Side-chain changes in a minibinder against ThiS

The target is ThiS from Propionibacteriaceae, a small sulfur carrier protein in thiamine biosynthesis. The site is a mostly hydrophobic patch of strands with an acidic edge, together with nearby loops and the C-terminal tail.

Target sequence: MRMQITFNGEPATVPDGSTIADLLEQLELSGKGLAVAVDGSVAVPSQWATTTIPEGAELEVLRPMQGG

Starting binder, 94 residues: MTLEEAMEELFQQFLPYLTPRLQRRARVALAYIEQEFRGVKNEDIEVELSDKVKLRAILREDEDGVTLTMQLIIKDENGVPTEKEFSVTEPAFQ

Predicted starting complex, target first:
Amino acid sequence: MRMQITFNGEPATVPDGSTIADLLEQLELSGKGLAVAVDGSVAVPSQWATTTIPEGAELEVLRPMQGG
Amino acid sequence: MTLEEAMEELFQQFLPYLTPRLQRRARVALAYIEQEFRGVKNEDIEVELSDKVKLRAILREDEDGVTLTMQLIIKDENGVPTEKEFSVTEPAFQ
């Protein structure tokens, strides 16, 4: 079964029970330097593999760039 | 004040220039930046909020204290940037 979410302002679907990590893999977004929020709450990378995405969730994913 | 409080104060100045969606993306960016700025003295982070809007945060320490500067950079249809900038200086952020 699939559930509806909003990803960066656009409708998307993921399998029921998907974690944040599963979504990022589905979207081919790898790892380092990503900022993720679910329904306005930031999820740190250590939480991605264990955080199940709620039905109808609004996800924001960004890639900050560090200067030097 | 805390770094988070300082960022929120400066972010309030940007609200009139951002759509509600860009405000939400900006808040995610600020949370990331706050975590990255903990325990550092000099760091720049830039985040694209959209193809035309960037948020930049700059932390610098000097003899007067630590200054947090935030810039909102908005490009028009010709690619010409306009920049809004606000800053706050504290002896140290908590």

Nothing here is measured in a binding experiment; both structures and outcomes are computed predictions. Residues belong to the binder unless marked as the target's.

At the start, helix 2 places R21, R24 and R25 along the target's N8, E58 and E60, while V28, A31 and Y32 cover the target's A35, A37, V42, L62 and P64. Strand 1 pairs with the target's tail through the backbones of D44 and E46, and V47 rests on target L62 and P64. Each step is compared with the parent, meaning the best design so far.

Step 1 changes helix 2 and strand 1 with V28M/E46R: probably a much worse binder. In the parent, V28 sits against target A35, A37 and L62, and E46 shares a backbone hydrogen bond with target M65. The variant cannot be placed reliably. Methionine may be too long for the patch, but its effect cannot be separated from the charge reversal.

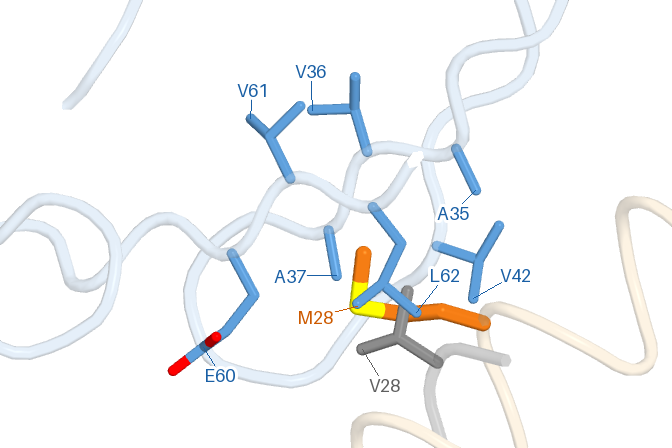
V28M near target A35, A37 and L62, with the old side chain gray, the new one orange and target residues blue. The close-ups each come from a single predicted structure, whose polar contacts are dashed; the discussion ignores those that don't recur across predictions.

When it comes to R25K, step 2, predicted binding gets worse. R25 forms a salt bridge with target E60, hydrogen bonds to target N8 and the target V61 backbone, and lies against target E60 and L62. Lysine keeps only the salt bridge, and R21 loses its own. A single amine probably cannot replace arginine's broad array of hydrogen bond donors.

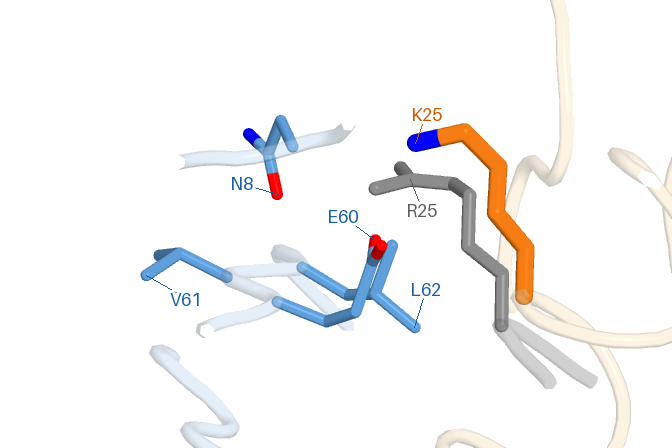
R25K beside target N8, E60, V61 and L62.

In step 3, R21T/A29I/E36T/D44I produces looser predicted binding than the parent. The mutations remove the side chains that pair R21 with target E60 and E36 with target Q66, and put isoleucines near target L62 and G67. With no dependable model of the complex, the cost cannot be traced to any one change.

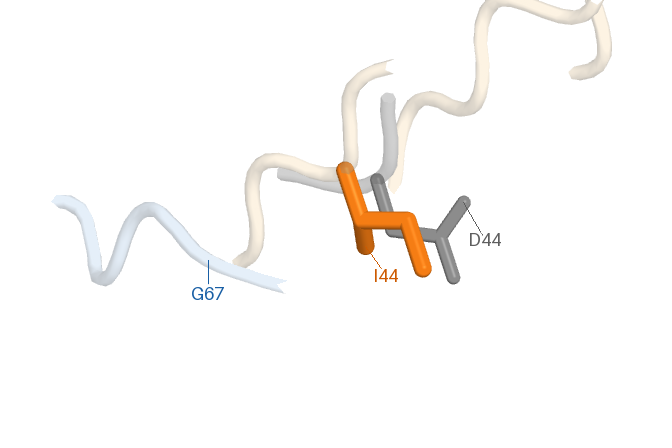
D44I beside target G67.

Step 4 shortens an acid on helix 2, E36D: probably a neutral change. Aspartate keeps the hydrogen bond to target Q66, and E43 gains one to the same glutamine. Either length seems to serve, and the parent keeps E36.

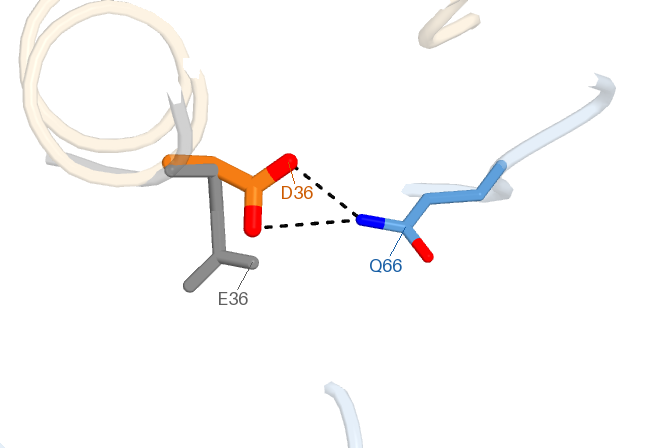
E36D beside target Q66.

With R21P/A29M/E43N/D44L in step 5, predicted binding gets worse. R21 normally reaches target N8, G9 and E60, whereas proline has no donor to offer and can distort a helix. A29 and E43 only graze the target, and D44 pairs with its tail. The new arrangement is uncertain, so the proline is just one possible cause.

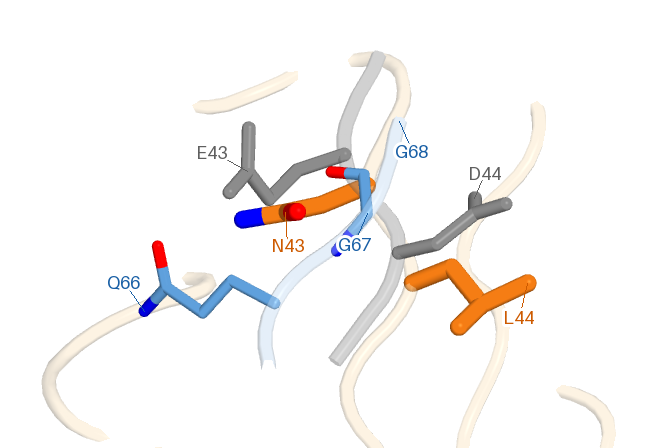
D44L and E43N along target Q66, G67 and G68.

Step 6, R25M/V28I/A31V/E36W, is predicted to give much looser binding than the parent, and no convincing bound position emerges. Methionine cannot make R25's polar bonds, which step 2 suggests are valuable. The other mutations add bulk facing target L62, V42 and Q66, with individual effects that remain unknown here.

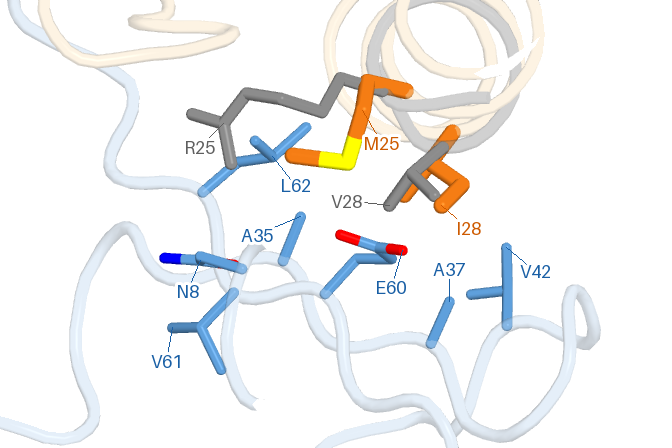
V28I and R25M among target N8, A37, E60 and L62.

Step 7 brings in aromatic and hydrophobic side chains, R21Y/Y32W/E46M/E83V: probably a better binder. Y21 keeps arginine's contacts with target N8 and G9, and trades the salt bridge to target E60 for a hydrogen bond and packing. W32 still covers target A35 and P64, and its larger ring also reaches target V42. M46 retains the backbone bond to target M65 and now leans on target G67, while V83, on strand 4, makes no lasting contact.

Nearby, D44 gains a hydrogen bond to the target G68 backbone, as E36 and I45 lose their hold on target Q66. Broader packing may explain the gain, though no mutation is tested alone. All four carry forward in the new parent.

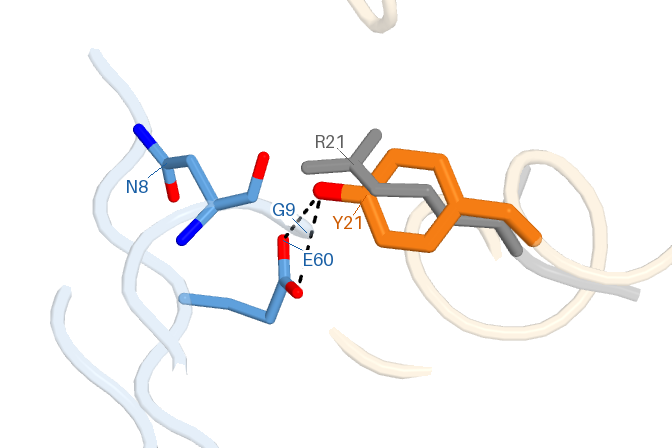
R21Y beside target N8, G9 and E60.

As for K54W on strand 2, step 8, predicted binding gets better. Neither the lysine nor the tryptophan holds a consistent contact with the target in this comparison, so the contacts do not explain the gain. W54 joins the parent.

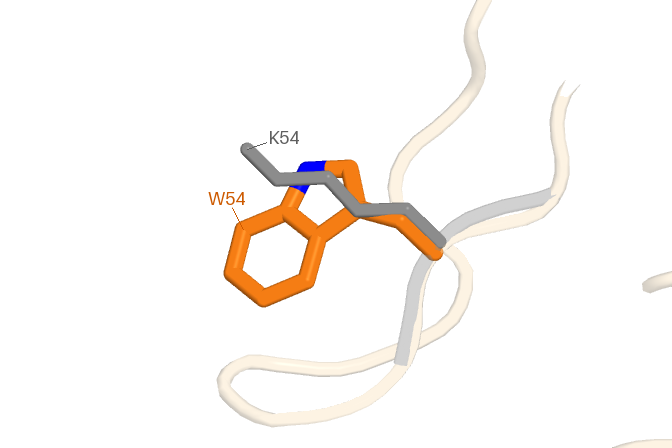
K54W, with no target residue close enough to draw.

In step 9, S50T on strand 1 produces looser predicted binding than the parent. Neither residue engages the target, yet Y21 loses its contacts with target E60, and R25 its bond to the target V61 backbone. The added methyl may shift the fit indirectly. S50 stays.

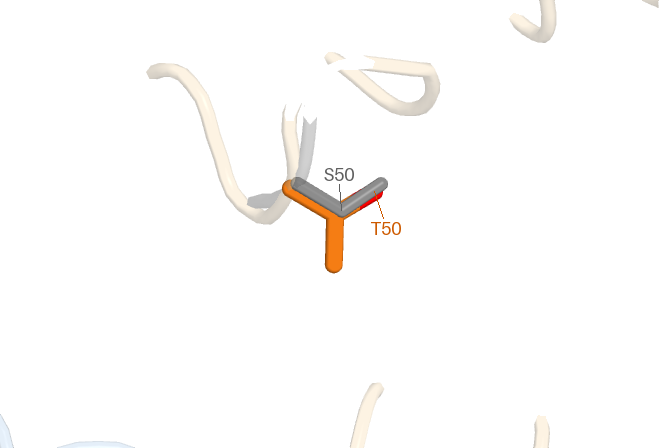
S50T, with no target residue within drawing range.

Step 10 alters helix 2 and strand 1 with Y21F/R24N/R25Y/E48V: probably a much worse binder. It removes Y21's hydroxyl and the charges that pair R24 with target E58 and R25 with target E60, while E48 only brushes target L62. The variant's placement is unresolved, but losing so many partners for the acidic edge is a plausible cause.

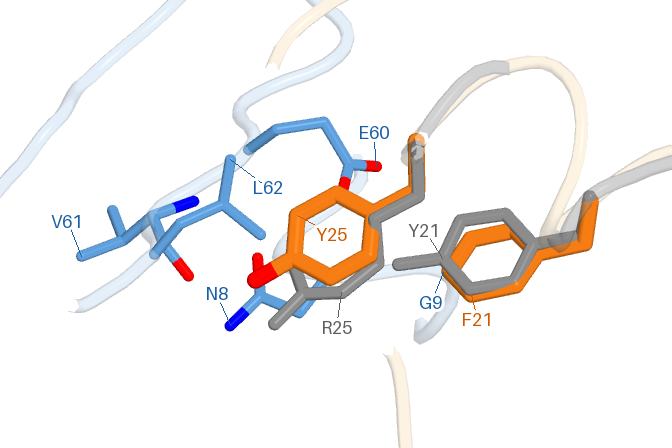
R25Y and Y21F, laid onto the parent's pose, near target N8, G9, E60 and L62.

For R25K/A31Q/Q35Y/I45A, step 11, predicted binding gets much worse, and the new contacts cannot be read with confidence. R25K is already unfavorable alone. Larger residues at 31 and 35, beside target V42, or a smaller one at 45, beside the target's tail, may add to the damage.

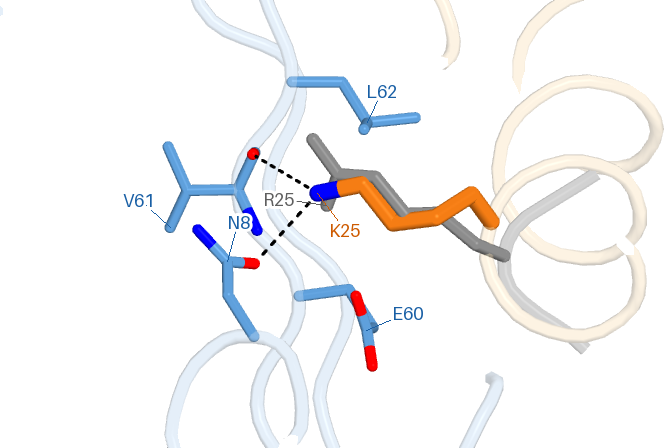
R25K facing target N8, E60, V61 and L62.

Step 12, Q35E/D44E/M46E/K52N, produces much looser modelled binding than the parent. Backbone pairing with target M65 and G67 survives, but E44 lacks aspartate's packing on target G67 and its bond to target G68. E35 loses a faint touch on target V42, and loop position 52 stays out of contact. Y21 also lets go of target E60, and R25 of target V61. New contacts elsewhere with target E60 and Q66 apparently do not compensate.

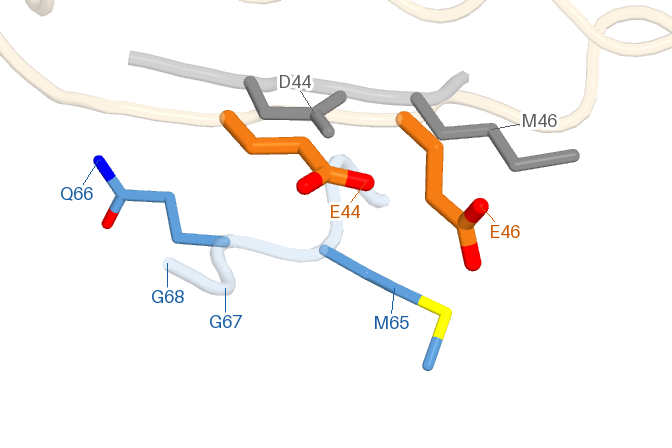
D44E and M46E along target M65, Q66, G67 and G68.

Step 13 swaps arginines on the helix and acids on the strand, R24T/R25F/E43D/E48Q: probably a much worse binder. No trustworthy complex results. E43 and E48 are marginal contacts in the parent, so suspicion falls on removing the salt bridges to target E58 and E60, which threonine and phenylalanine cannot form.

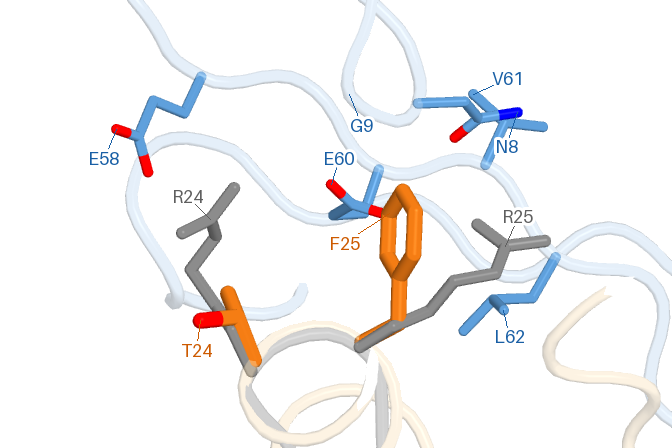
R25F and R24T, laid onto the parent's pose, near target N8, E58, E60 and L62.

When it comes to R24G/Q35F, step 14, predicted binding gets much worse, leaving the bound position unclear. Glycine gives up the salt bridge to target E58 and tends to destabilize helices, while phenylalanine adds a ring near target V42. Either could be responsible.

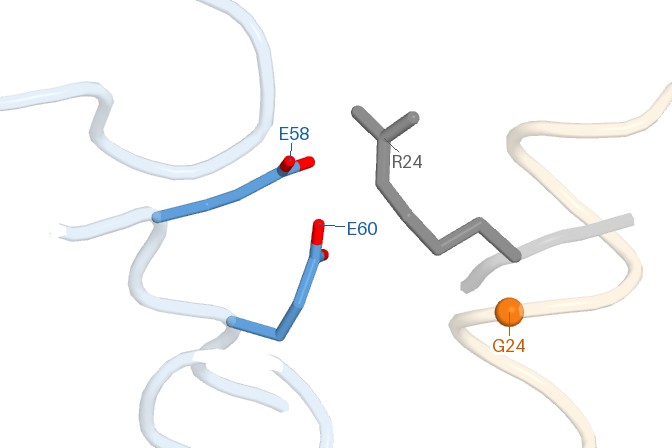
R24G beside target E58 and E60.

In step 15, R56A on strand 2 gives looser predicted binding than the parent. R56 only skims target G67 and G68, and alanine loses even that, although W32, E36 and E43 gain contacts with target Q66. The positive charge may help near the target's C-terminus, but such light contacts leave the cause open.

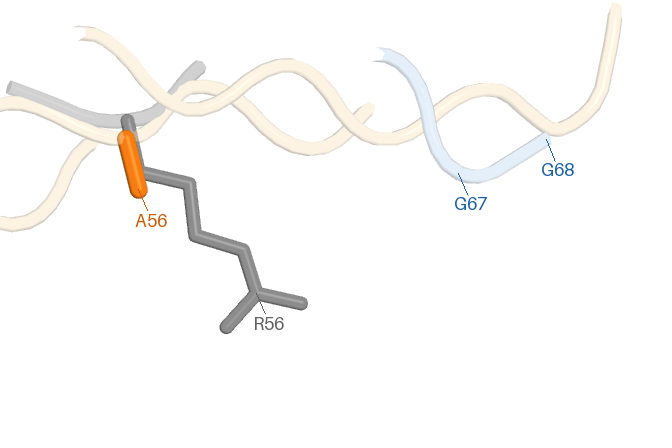
R56A near target G67 and G68.

Step 16 enlarges a residue each on helix 2 and strand 1, V28I/E43Y: probably a better binder. I28 keeps valine's packing on target A37, E60 and L62 and extends it to target G40. R25 settles against target E60 and Q35 against target V42, while Y43 has no persistent contact.

The contacts suggest that the extra carbon at 28 fills spare room, though Y43 may contribute. V28I is also present in step 6, a reminder that a losing combination does not rule out each member. Both mutations enter the parent.

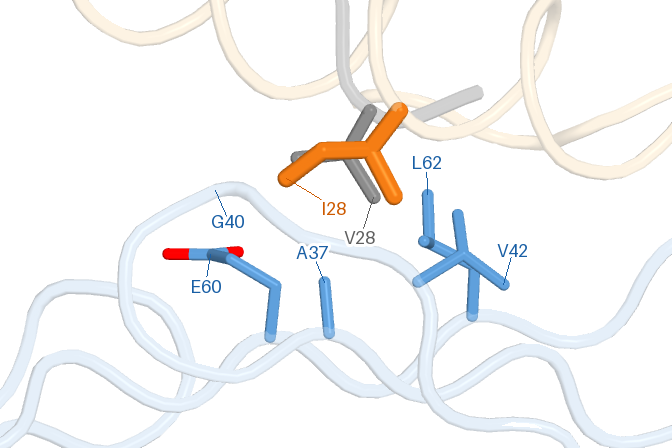
V28I among target A37, G40, V42, E60 and L62.

With D44L alone in step 17, predicted binding gets much worse. Leucine keeps the backbone bond and packing at target G67 but loses the hydrogen bond to target G68, and W32 comes off target V42. Contacts gained with target E58 and Q66 do not rescue it. Together with step 12, this suggests that the tail's exposed backbone suits a short polar side chain.

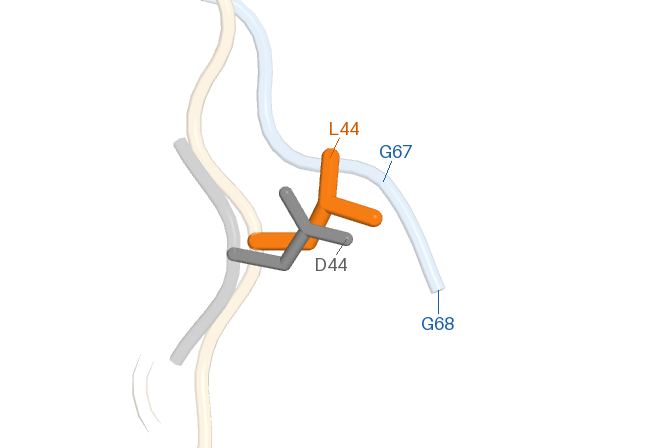
D44L beside target G67 and G68.

Step 18, E8D, produces predicted binding equivalent to the parent's. This helix 1 position makes no regular contact with the target before or after, and its charge is unchanged. The parent keeps E8.

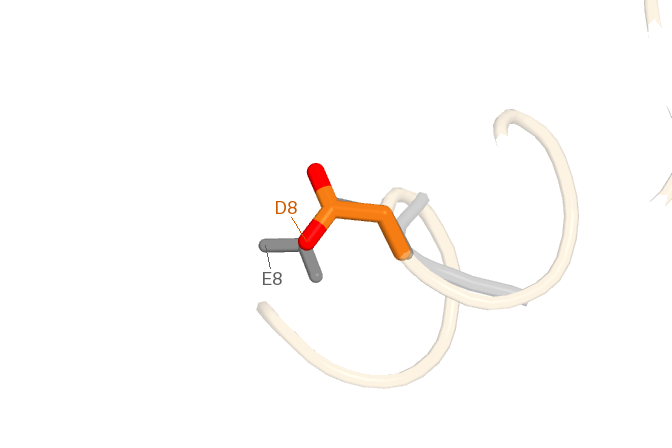
E8D, with no target residue near enough to show.

Step 19 changes the helix and the pairing strand, R25M/I45L: probably a much worse binder. M25 still lies against target E60 and L62, but the salt bridge and the bond to target N8 are gone. Y21 also loses target E60, even as R24 pairs with it. Position 45 touches the tail only lightly either way, so the likelier lesson is that packing alone is insufficient at 25.

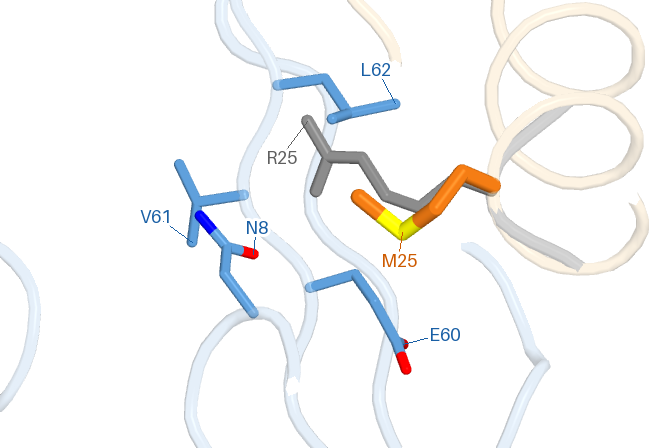
R25M beside target N8, E60, V61 and L62.

The best design overall comes from step 16 and carries R21Y/V28I/Y32W/E43Y/E46M/K54W/E83V. It is predicted to bind far better than the start, with a confidently modelled interface.

Final sequence: MTLEEAMEELFQQFLPYLTPYLQRRARIALAWIEQEFRGVKNYDIMVELSDKVWLRAILREDEDGVTLTMQLIIKDENGVPTVKEFSVTEPAFQ

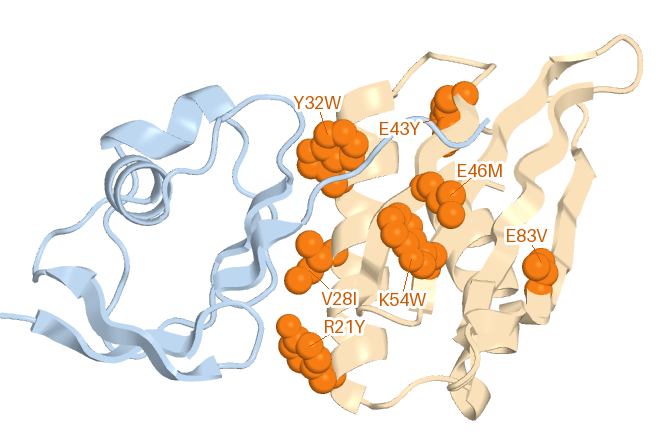
The final complex, with the target pale blue, the binder pale orange and side chains that differ from the start as orange spheres.

For this target, the predictions favor a helix that answers the acidic edge with polar groups and covers the hydrophobic patch. Arginine at 25 has the clearest support, bonding to target N8 and E60 while resting on target L62. Tyrosine at 21 suits target N8, G9 and E60, and isoleucine at 28 and tryptophan at 32 spread across the patch, although these are only tested in combinations. Q35 adds packing on target V42.

Along the tail, the predictions favor a strand paired through the backbones of 44 and 46, with aspartate at 44 reaching target G68 and hydrophobic M46 and V47 alongside. Tryptophan is preferred at 54, where the final model shows it against target M65, and S50 and R56 are worth keeping despite little or no direct contact. They disfavor replacing R25, even with lysine, and making 44 hydrophobic. Lengthening D44 or removing R24 also looks risky, though that evidence comes only from combined mutations.